Nanobody substitutions against a DUF1365 family protein

A surface that mixes charged, polar and hydrophobic groups asks a binder to shield some atoms from water while leaving others a hydrogen-bonding partner. The site considered here, on a DUF1365 family protein from Gammaproteobacteria, posed that problem across a helix, its flanking loops and a nearby strand. Every structure and effect described was computed, and none came from a binding measurement.

Target sequence: MISGIYQGSVRHRRFSPVDHKFTYSLYMLAIDLDETDSVLSQSWVLGHKWFNPLRIKRNDHFKNSALSFKQTVIEQVNTLTDSPLHIEQTRVVMVSQARCFGLYFSPANFYFCYAKNADGHEACQYMLAEVSNTPWNQKHYYLIDLDRTKRNEPLINKKVFHVSPFMQMEMEYRWKITPPKNNLLVHIENWPLHNSPSTGQIDKVFDATVALKKVPITHRNLVKLIMTTPVMTAKIFAGIYWQALKLFIKRVPFIGHPESK

Starting nanobody: ELQLVESGGGLVQAGGSLTVSCAASGFTSSYPLMGWSRQAPGKERELVAGILKNGYTFYADTVKGRFTISRDNAKNTLYLQMNSLKPEDTAMYYCARKENRNPSNFGDFDYWGQGTQVTVSG

Here is the predicted structure of the unmutated complex.
């Protein structure tokens, strides 16, 4: 079963202007949107209903949609790319924190879209990142094209900051993303570009790593999860994670930036 | 300049039919989403129907089976055929579209027409 509980750690490191790092425990659920009924049959702990300790609530993700959940995700991706997905050839895995005892706080959700190649094999083509603005509950969507990545090579996005009318500072975002299988890895680094005439030894500005390992969705593991991740602790960790992620996302350009292609 | 101009609204008896249309500048098949929304007095604007770039159509549950969205690419016109109209369908109907590469929620349109009033009596 592709769906699973992903547990592990988040590491945030800032190298400039001052060294600072956090590490904390995190869980996320990865749910294949084609396996939802099978997933929710495993335990009463995870369900759709108000009395389930962990709840997948449709309106927590894509409000005001007349389409199915899977179709809505696919069409959200298709508005952001020139290489559209087709629902019959696409598998979508949602990576999100669940509503826990009635409280929902998931500042970022990820949707991994697997499409069939010409050979009939599935490959993860896109990661859609959903970032929530907590005060106004506004959501913004960013698309990462994974199909262009060589194995083990980072995805690189560039952004230019105007430091003054006479100076531009180029920043490079390097991504390493392992879609959910046995492991889930989302790693990002922010680097000044080497176009600085004074140095080839510019260090990273920051990095952030989410490294999680899969355990099966079972009654035992779900009970263990709610016993080891209280709501108040989750809110504290989500707040810290949200701050790091917000800094990270502000510096990532949209996929298909017209001037870069 | 992108313009959306609705027409075809009016007064109709309950159980009747009406077609509203939307003339668009540019090609209607080039946008990832075009559609119709409506706003009744004292209510929030709601999505009625949408048509995707590839021609796939979808509808709100309240109108499914009664309303049909279509487009004519030769005339750059979007249509909403409304059958079996009910007094609850009385609203201002807006034509709308979404731009490529907009990072907002899929259902959030970028451009709106002025609207055309549909009133269902009886």
């Amino acid at each position: 079963m592709i769906s699973g509980i992903y547990q592990g750690s988040v590491r945030h490191r800032r190298f400039s202007p001052v060294d600072h790092k956090f590490t904390y425990s995190l869980y996320m659920l990865a749910i294949d949107l084609d396996e939802t009924d099978s997933v929710l049959s495993q335990s009463w702990v995870l369900g759709h209903k108000w009395f389930n300790p962990l709840r997948i609530k449709r309106n927590d993700h894509f409000k005001n949609s007349a389409l199915s959940f899977k179709q809505t995700v696919i069409e959200q991706v298709n508005t952001l790319t020139d290489s559209p997905l087709h629902i019959e050839q696409t598998r979508v895995v949602m990576v999100s924190q669940a509503r826990c005892f009635g409280l929902y706080f998931s500042p970022a959700n990820f949707y991994f879209c697997y499409a069939k190649n010409a050979d009939g094999h599935e490959a993860c083509q896109y990661m859609l990142a959903e970032v929530s603005n907590t005060p106004w509950n506004q959501k913004h969507y960013y698309l990462i094209d994974l199909d262009r990545t060589k194995r083990n090579e980072p995805l690189i996005n560039k952004k230019v900051f105007h430091v003054s009318p006479f100076m531009q500072m180029e920043m490079e975002y390097r991504w390493k993303i392992t879609p959910p299988k046995n492991n889930l890895l989302v790693h990002i680094e922010n680097w000044p570009l080497h176009n600085s005439p004074s140095t080839g030894q510019i260090d990273k500005v920051f990095d952030a790593t989410v490294a999680l390992k899969k355990v099966p969705i079972t009654h035992r593991n779900l009970v263990k999860l709610i016993m080891t991740t209280p709501v108040m602790t989750a809110k504290i960790f989500a707040g810290i994670y949200w701050q790091a992620l917000k800094l990270f996302i502000k510096r990532v350009p949209f996929i298909g930036h017209p001037e870069s292609k | 300049e992108l313009q959306l101009v609705e027409s075809g609204g009016g007064l109709v008896q309950a159980g009747g039919s009406l077609t509203v249309s939307c003339a668009a500048s540019g090609f209607t098949s080039s946008y990832p989403l075009m559609g119709w929304s409506r706003q009744a007095p004292g209510k929030e604007r709601e999505l009625v129907a949408g048509i995707l770039k590839n021609g796939y159509t979808f509808y709100a549950d309240t109108v499914k089976g009664r309303f049909t969205i279509s487009r004519d690419n030769a005339k750059n016109t979007l249509y909403l055929q409304m059958n079996s109209l009910k007094p609850e369908d009385t609203a201002m109907y807006y034509c709308a579209r979404k731009e490529n590469r907009n990072p907002s929620n899929f259902g959030d349109f970028d451009y709106w027409g002025q609207g055309t009033q549909v009133t269902v009596s009886g």

Residues are numbered sequentially along each chain, not by an antibody scheme. Substitutions always refer to the nanobody, whose binding loops are CDR1, CDR2 and CDR3. Each candidate was made from the best design so far and compared with it.

The first candidate combined Phe58→Ile + Phe106→Arg. Phe58 in CDR2 had rested on target Ala66 and Leu67, while Phe106 in CDR3 lay against target Glu75 and Gln76, its backbone hydrogen-bonded to the latter. The result was a large predicted loss. No reliable binding arrangement emerged. Removing two aromatic rings may have cost too much packing, though their effects could not be separated.

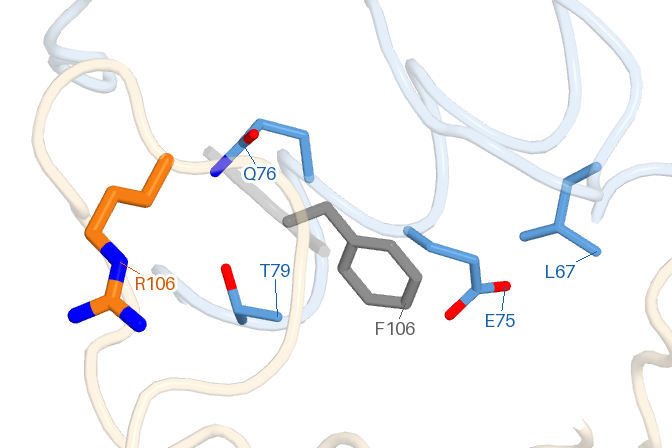
Phe106→Arg laid onto the earlier pose, with the old side chain gray, the new one orange, and target Leu67, Glu75, Gln76 and Thr79 blue. Only one of the repeated predictions is pictured each time, with dashes for its possible hydrogen bonds; the text goes by what most predictions agree on, which may be fewer bonds.

Asn102→Ser changed a CDR3 residue that only grazed target Thr79 and Leu80. It was predicted to improve binding greatly and was carried forward. Serine remained at the margin, brushing the same residues and target Gln76, while binder Tyr56 gained contact with target Leu67. These contacts hardly explained so large an effect; perhaps the smaller side chain let the loop settle more easily.

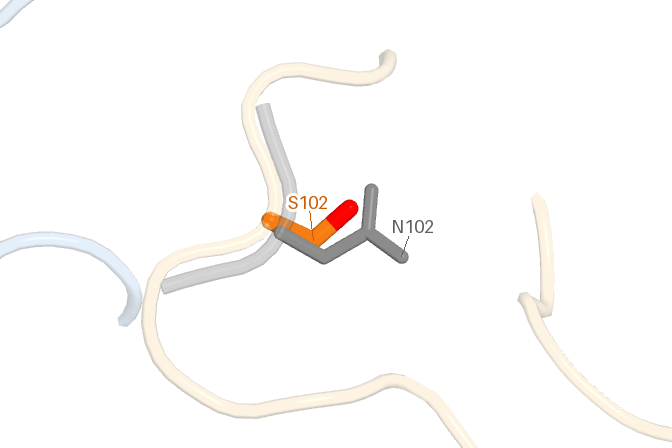
Asn102→Ser, with no target residue close enough to be drawn.

Phe106→Lys replaced a ring that now touched target Leu67, Glu75 and Gln76. The calculation strongly disfavored it, and the nanobody could not be placed with confidence. Although an acidic residue lay nearby, this position probably needed a nonpolar surface against the helix more than a complementary charge.

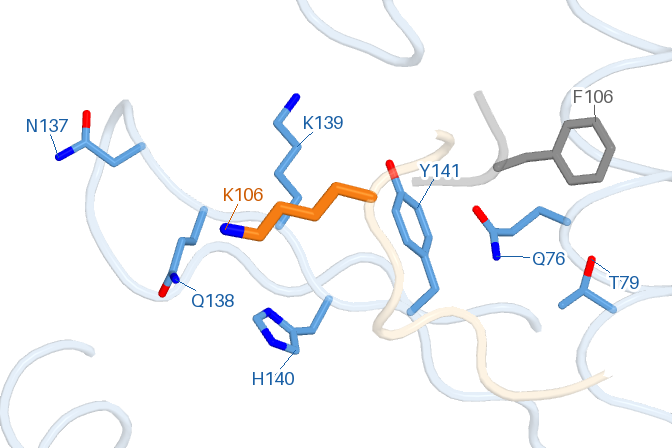
Phe106→Lys laid onto the earlier pose, near target Gln76, Thr79, Lys139 and Tyr141.

Asn105→Leu altered the CDR3 residue resting on target Tyr141 and gave a predicted loss. The nanobody shifted, and leucine lay against target Glu75, Gln76 and Thr79 instead. New contacts formed, including a hydrogen bond from binder Asn54 to target Glu75, but binder Pro32 lost its packing on target Thr79 and binder Arg101 its backbone bond there. The small polar amide seemed better suited to holding the loop beside the strand.

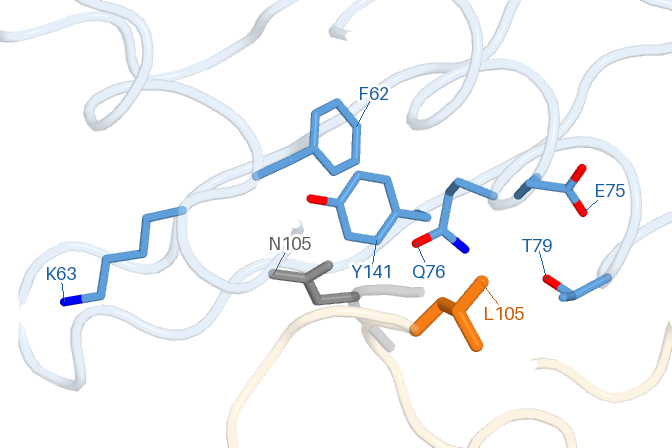
Asn105→Leu among target Phe62, Glu75, Gln76, Thr79 and Tyr141.

Phe58→Met + Phe106→Lys exchanged the ring on target Ala66 and Leu67 and the ring on target Leu67, Glu75 and Gln76. Binding was predicted to diminish sharply, and no dependable model of the complex resulted. Lysine alone had already done this, so the pair said little about methionine except that it offered no rescue.

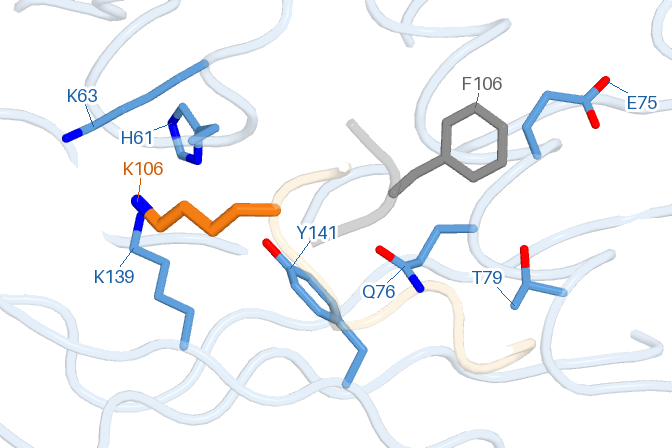
Phe106→Lys laid onto the earlier pose, near target Lys63, Glu75, Gln76 and Tyr141.

In Ser104→Thr + Gly107→Phe, both in CDR3, the serine had hydrogen-bonded through its backbone to target Gln76, and the glycine had made no lasting contact. The pair brought a predicted gain, and both substitutions were kept. Threonine preserved the backbone bond, while the new ring lay across target Ser65, Leu67 and Thr72. Covering this patch between loop and helix was the likelier source of the benefit, although neither change was tested alone.

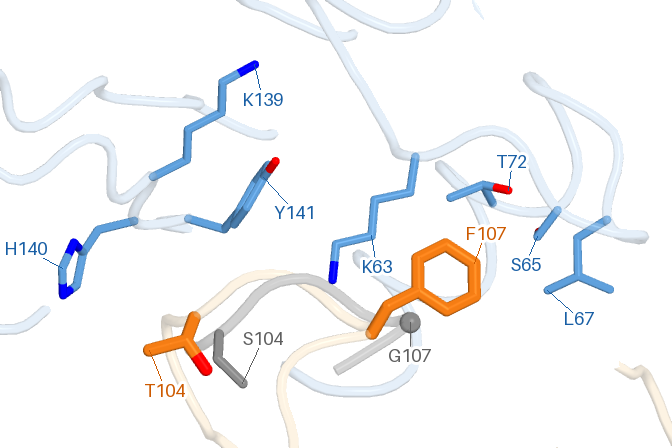
Ser104→Thr + Gly107→Phe with target Ser65, Leu67, Thr72, His140 and Tyr141.

Asn105→Val + Phe106→Tyr came next. The asparagine now touched target Phe62 and Tyr141, and the phenylalanine met target Glu75 while its backbone bonded to Gln76. This candidate was predicted to impair binding severely and had no well-defined placement. Valine's branching near the backbone might have strained the loop, or the added hydroxyl might have lacked room or a partner.

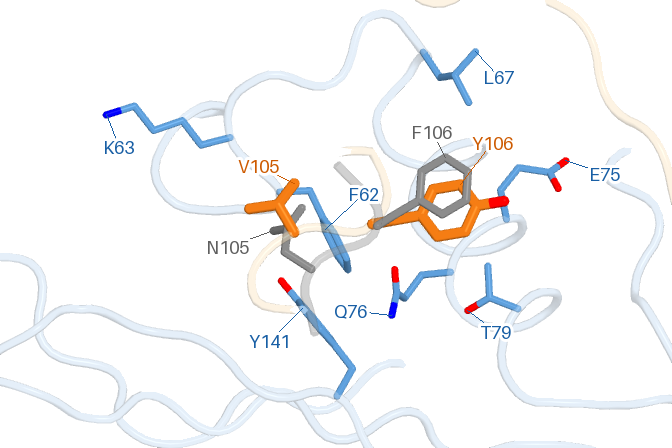
Asn105→Val + Phe106→Tyr with target Phe62, Leu67, Glu75, Gln76 and Tyr141.

Leu52→Thr + Thr104→Asn changed a CDR2 leucine lying on target Glu75 and the threonine whose backbone bonded to target Gln76. A large predicted loss followed. Asparagine retained that bond, but the shorter Thr52 scarcely reached the glutamate. Lost packing was a plausible cause, as was a change in the preferred shape of CDR3.

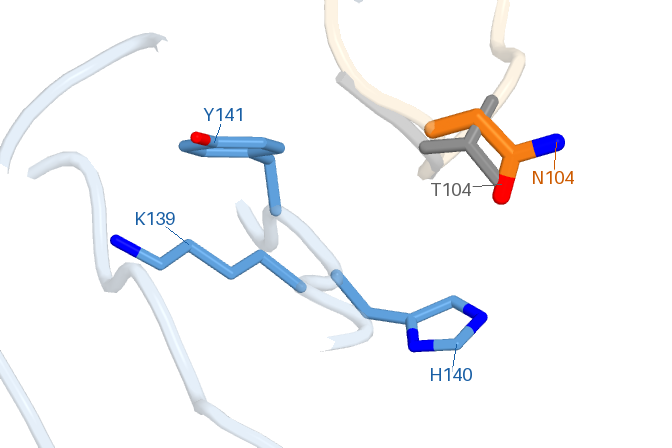
Thr104→Asn beside target Lys139, His140 and Tyr141.

Phe58→Glu + Lys98→Gln replaced a ring on target Leu67 and a CDR3 lysine that by then had no persistent contact. The pair was heavily disfavored by the calculation, leaving no trustworthy interface to inspect. A carboxylate would be a poor partner for leucine, though removing the lysine could also have disturbed the nanobody's own loop.

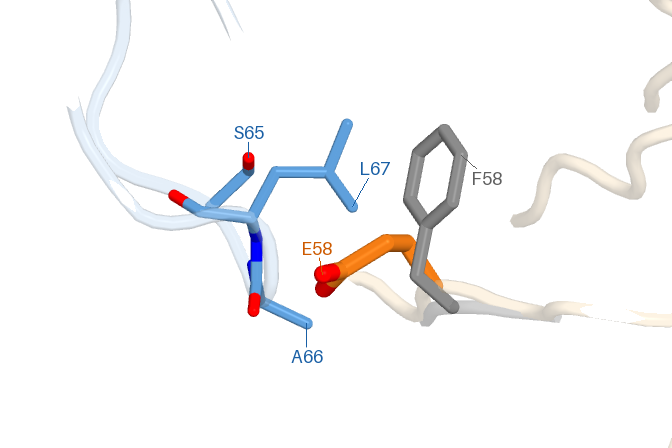
Phe58→Glu laid onto the earlier pose, beside target Ser65, Ala66 and Leu67.

Phe58→Leu + Asn105→His changed the same ring on target Leu67, along with the asparagine against target Phe62 and Tyr141. It was predicted to impair binding. In a shifted complex, leucine reached target Ala66 and Leu67, while histidine kept only Phe62. Binder Pro32 also left target Thr79, and binder Phe107 left target Ser65. The bulkier histidine may have fitted poorly beside the strand, but either substitution could have driven the movement.

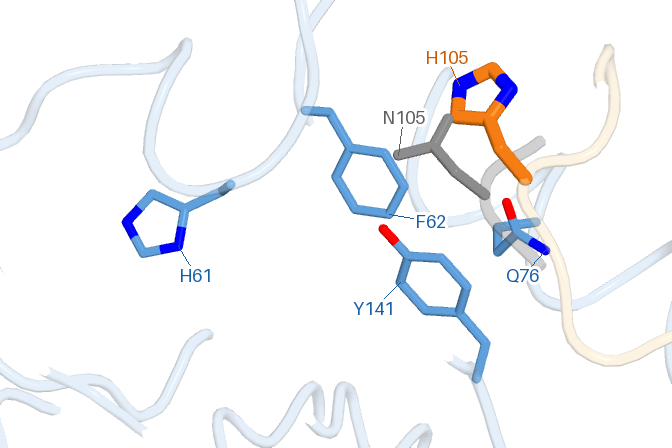
Asn105→His with target His61, Phe62, Gln76 and Tyr141.

Arg101→Thr replaced a CDR3 residue that formed a salt bridge with target Asp82, a backbone bond with Thr79, and both packing and a hydrogen bond with Leu80. Predicted binding was about unchanged, and arginine stayed. Threonine instead bonded to the backbone of target Gly256 and touched His257, while binder Tyr56 gained contact with target Glu75 and Pro84. Some packing was lost elsewhere. Either the new contacts compensated, or the salt bridge was worth little, as is common for exposed ion pairs.

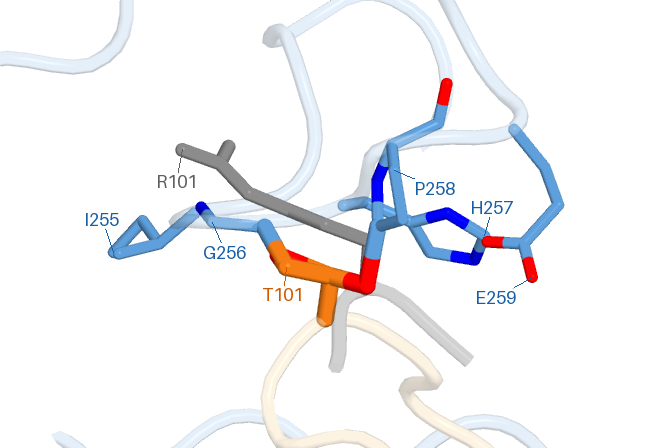
Arg101→Thr with the old binder laid onto the new pose, near target Gly256, His257 and Pro258.

Arg101→Tyr + Ser102→Glu changed that arginine, still engaged with target Thr79, Leu80 and Asp82, and the serine skimming target Gln76, Thr79 and Leu80. The predicted loss was large, and the binding geometry became uncertain. A long, charged side chain may have been awkward where serine had outperformed asparagine, but tyrosine's share was unknown.

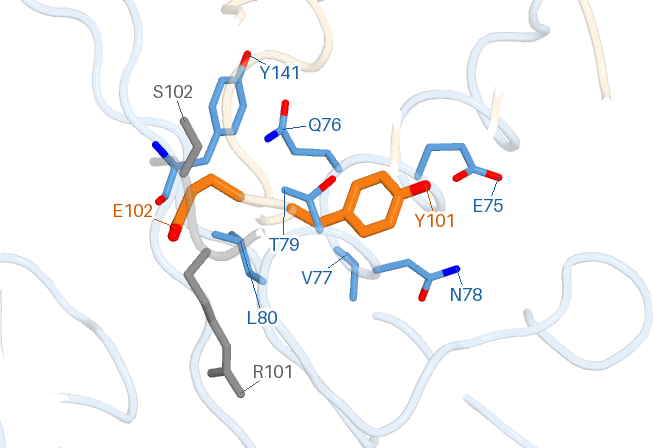
Arg101→Tyr + Ser102→Glu laid onto the earlier pose, near target Gln76, Thr79 and Leu80.

Arg101→Pro again replaced the partner of target Thr79, Leu80 and Asp82. It was predicted to diminish binding greatly. Proline made no stable contact with the target. Since threonine had been tolerated, the likely trouble was proline's restricted backbone and missing amide hydrogen rather than the loss of charge.

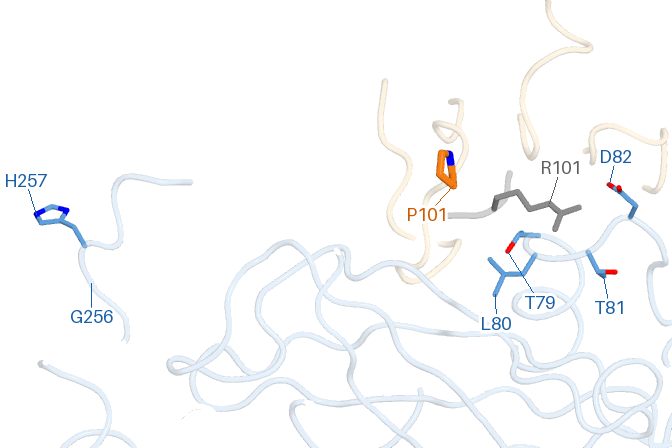
Arg101→Pro with target Thr79, Leu80, Asp82, Gly256 and His257.

Pro32→Val + Phe106→Leu altered a CDR1 proline on target Thr79 and the ring on target Glu75, whose backbone bonded to Gln76. The calculation favored this candidate, which became the best design so far. Valine kept the Thr79 contact, and leucine fitted against target Thr72, Glu75 and Gln76 with the backbone bond intact. Binder Glu46 gained contact with target Ala66, and binder Tyr56 with target Glu75 and Pro84, while binder Arg101 lost its bond to target Leu80. Leucine may have followed the helix more closely than a flat ring, though valine could also have contributed.

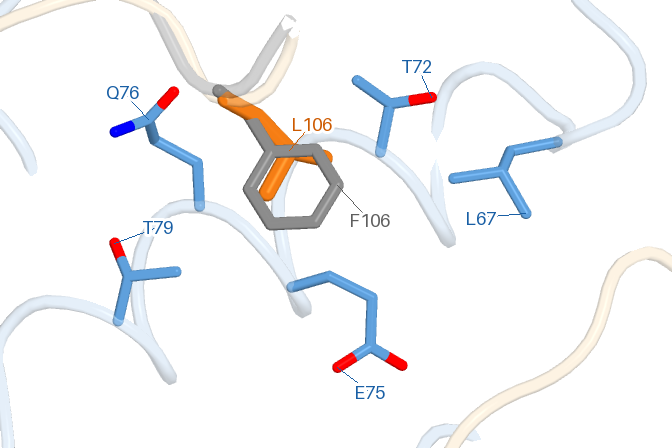
Phe106→Leu with target Leu67, Thr72, Glu75, Gln76 and Thr79.

Tyr56→Ile + Phe58→Lys changed two CDR2 aromatics. The tyrosine had hydrogen-bonded to target Glu75, Asn78 and the Leu85 backbone while lying against Glu75, Pro84 and His86; the phenylalanine had covered target Leu67 and Glu75. The pair was predicted to impair binding markedly, and no convincing complex was obtained. Isoleucine's side chain could not supply those hydrogen bonds, and lysine brought charge toward a leucine, so either might have been responsible.

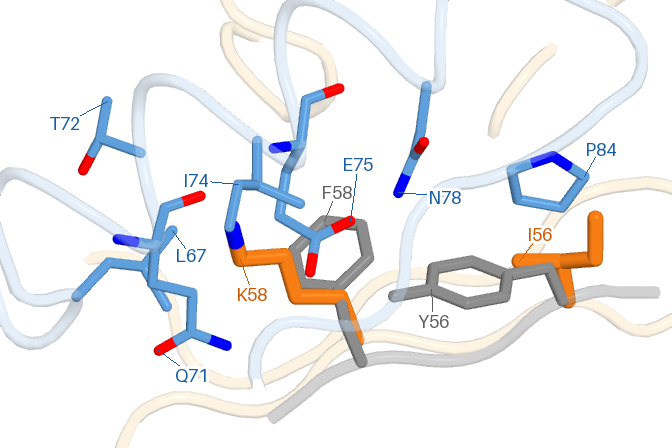
Tyr56→Ile + Phe58→Lys laid onto the earlier pose, near target Leu67, Glu75, Asn78 and Pro84.

Val32→Pro + Phe107→Asp replaced the valine on target Thr79 and the ring spanning target Lys63, Ser65, Leu67 and Thr72. The calculation returned a large predicted loss. Proline still met Thr79, but aspartate only brushed target Lys63, Asn64 and Ser65. The nanobody moved, and binder Tyr56 lost its hold on target Glu75 and Pro84. Proline had been accommodated in earlier designs, which pointed to the missing ring without proving it the cause.

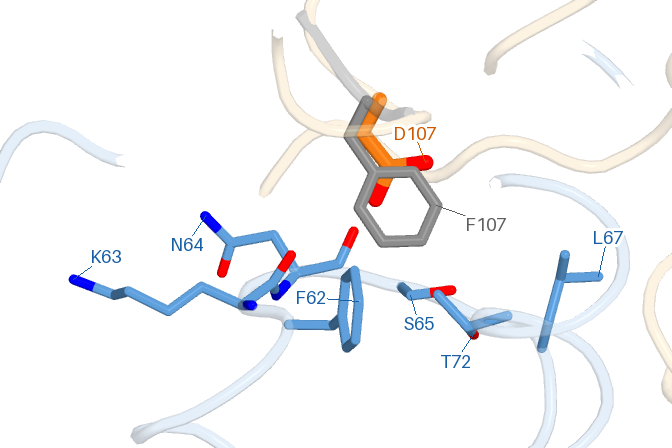
Phe107→Asp with target Lys63, Asn64, Ser65, Leu67 and Thr72.

In Arg101→Tyr + Asn105→Val, the arginine no longer had a consistent contact, whereas the asparagine touched target Phe62 and Tyr141 and hydrogen-bonded to the latter. This candidate was strongly disfavored by the calculation, and its position on the target remained unresolved. Losing the amide was a plausible reason, but each substitution had also appeared in another disfavored pair, so neither could be singled out.

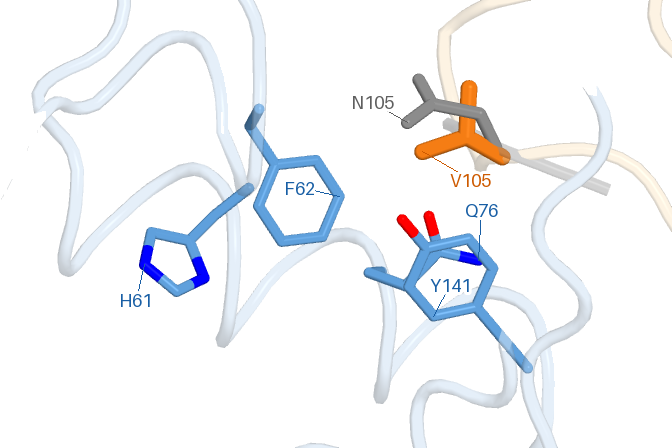
Asn105→Val laid onto the earlier pose, near target His61, Phe62, Gln76 and Tyr141.

The best design overall carried Pro32→Val + Asn102→Ser + Ser104→Thr + Phe106→Leu + Gly107→Phe. It showed a large predicted gain over the start, with a confidently modelled interface.

Final nanobody: ELQLVESGGGLVQAGGSLTVSCAASGFTSSYVLMGWSRQAPGKERELVAGILKNGYTFYADTVKGRFTISRDNAKNTLYLQMNSLKPEDTAMYYCARKENRSPTNLFDFDYWGQGTQVTVSG

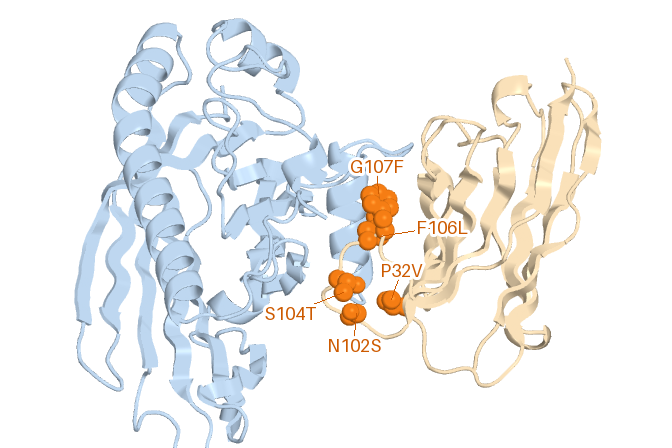
The whole final complex, with the target pale blue, the binder pale orange and the side chains that differ from the start as orange spheres.

The predictions favored a binder that covered target Leu67 and the neighboring helix face with hydrophobic side chains: phenylalanine at binder positions 58 and 107 and leucine at 106, with Val32 and Leu52 reaching target Thr79. Polar contacts surrounded this packing. Binder Tyr56 offered both a ring and a hydroxyl near target Glu75 and Asn78, and asparagine at binder position 105, beside target Phe62 and Tyr141, was preferred in every comparison. The CDR3 backbone bonded to target Tyr141 through Pro103 and to target Gln76 through Thr104 and Leu106. The framework added contacts with target Ala66 and a salt bridge from binder Lys64 to target Glu88, whose value went untested.

The predictions also favored a small serine at binder position 102 and accepted arginine or threonine at 101. The clearest things to avoid, each tested alone, were lysine at 106, proline at 101 and leucine at 105. Paired substitutions argued more tentatively against charge at 58, 102 or 107, against tyrosine at 106, and against giving up Leu52 or Tyr56. Despite the charged residues around this site, it appeared to want close nonpolar packing and a CDR3 able to keep its backbone hydrogen bonds more than it wanted added charges.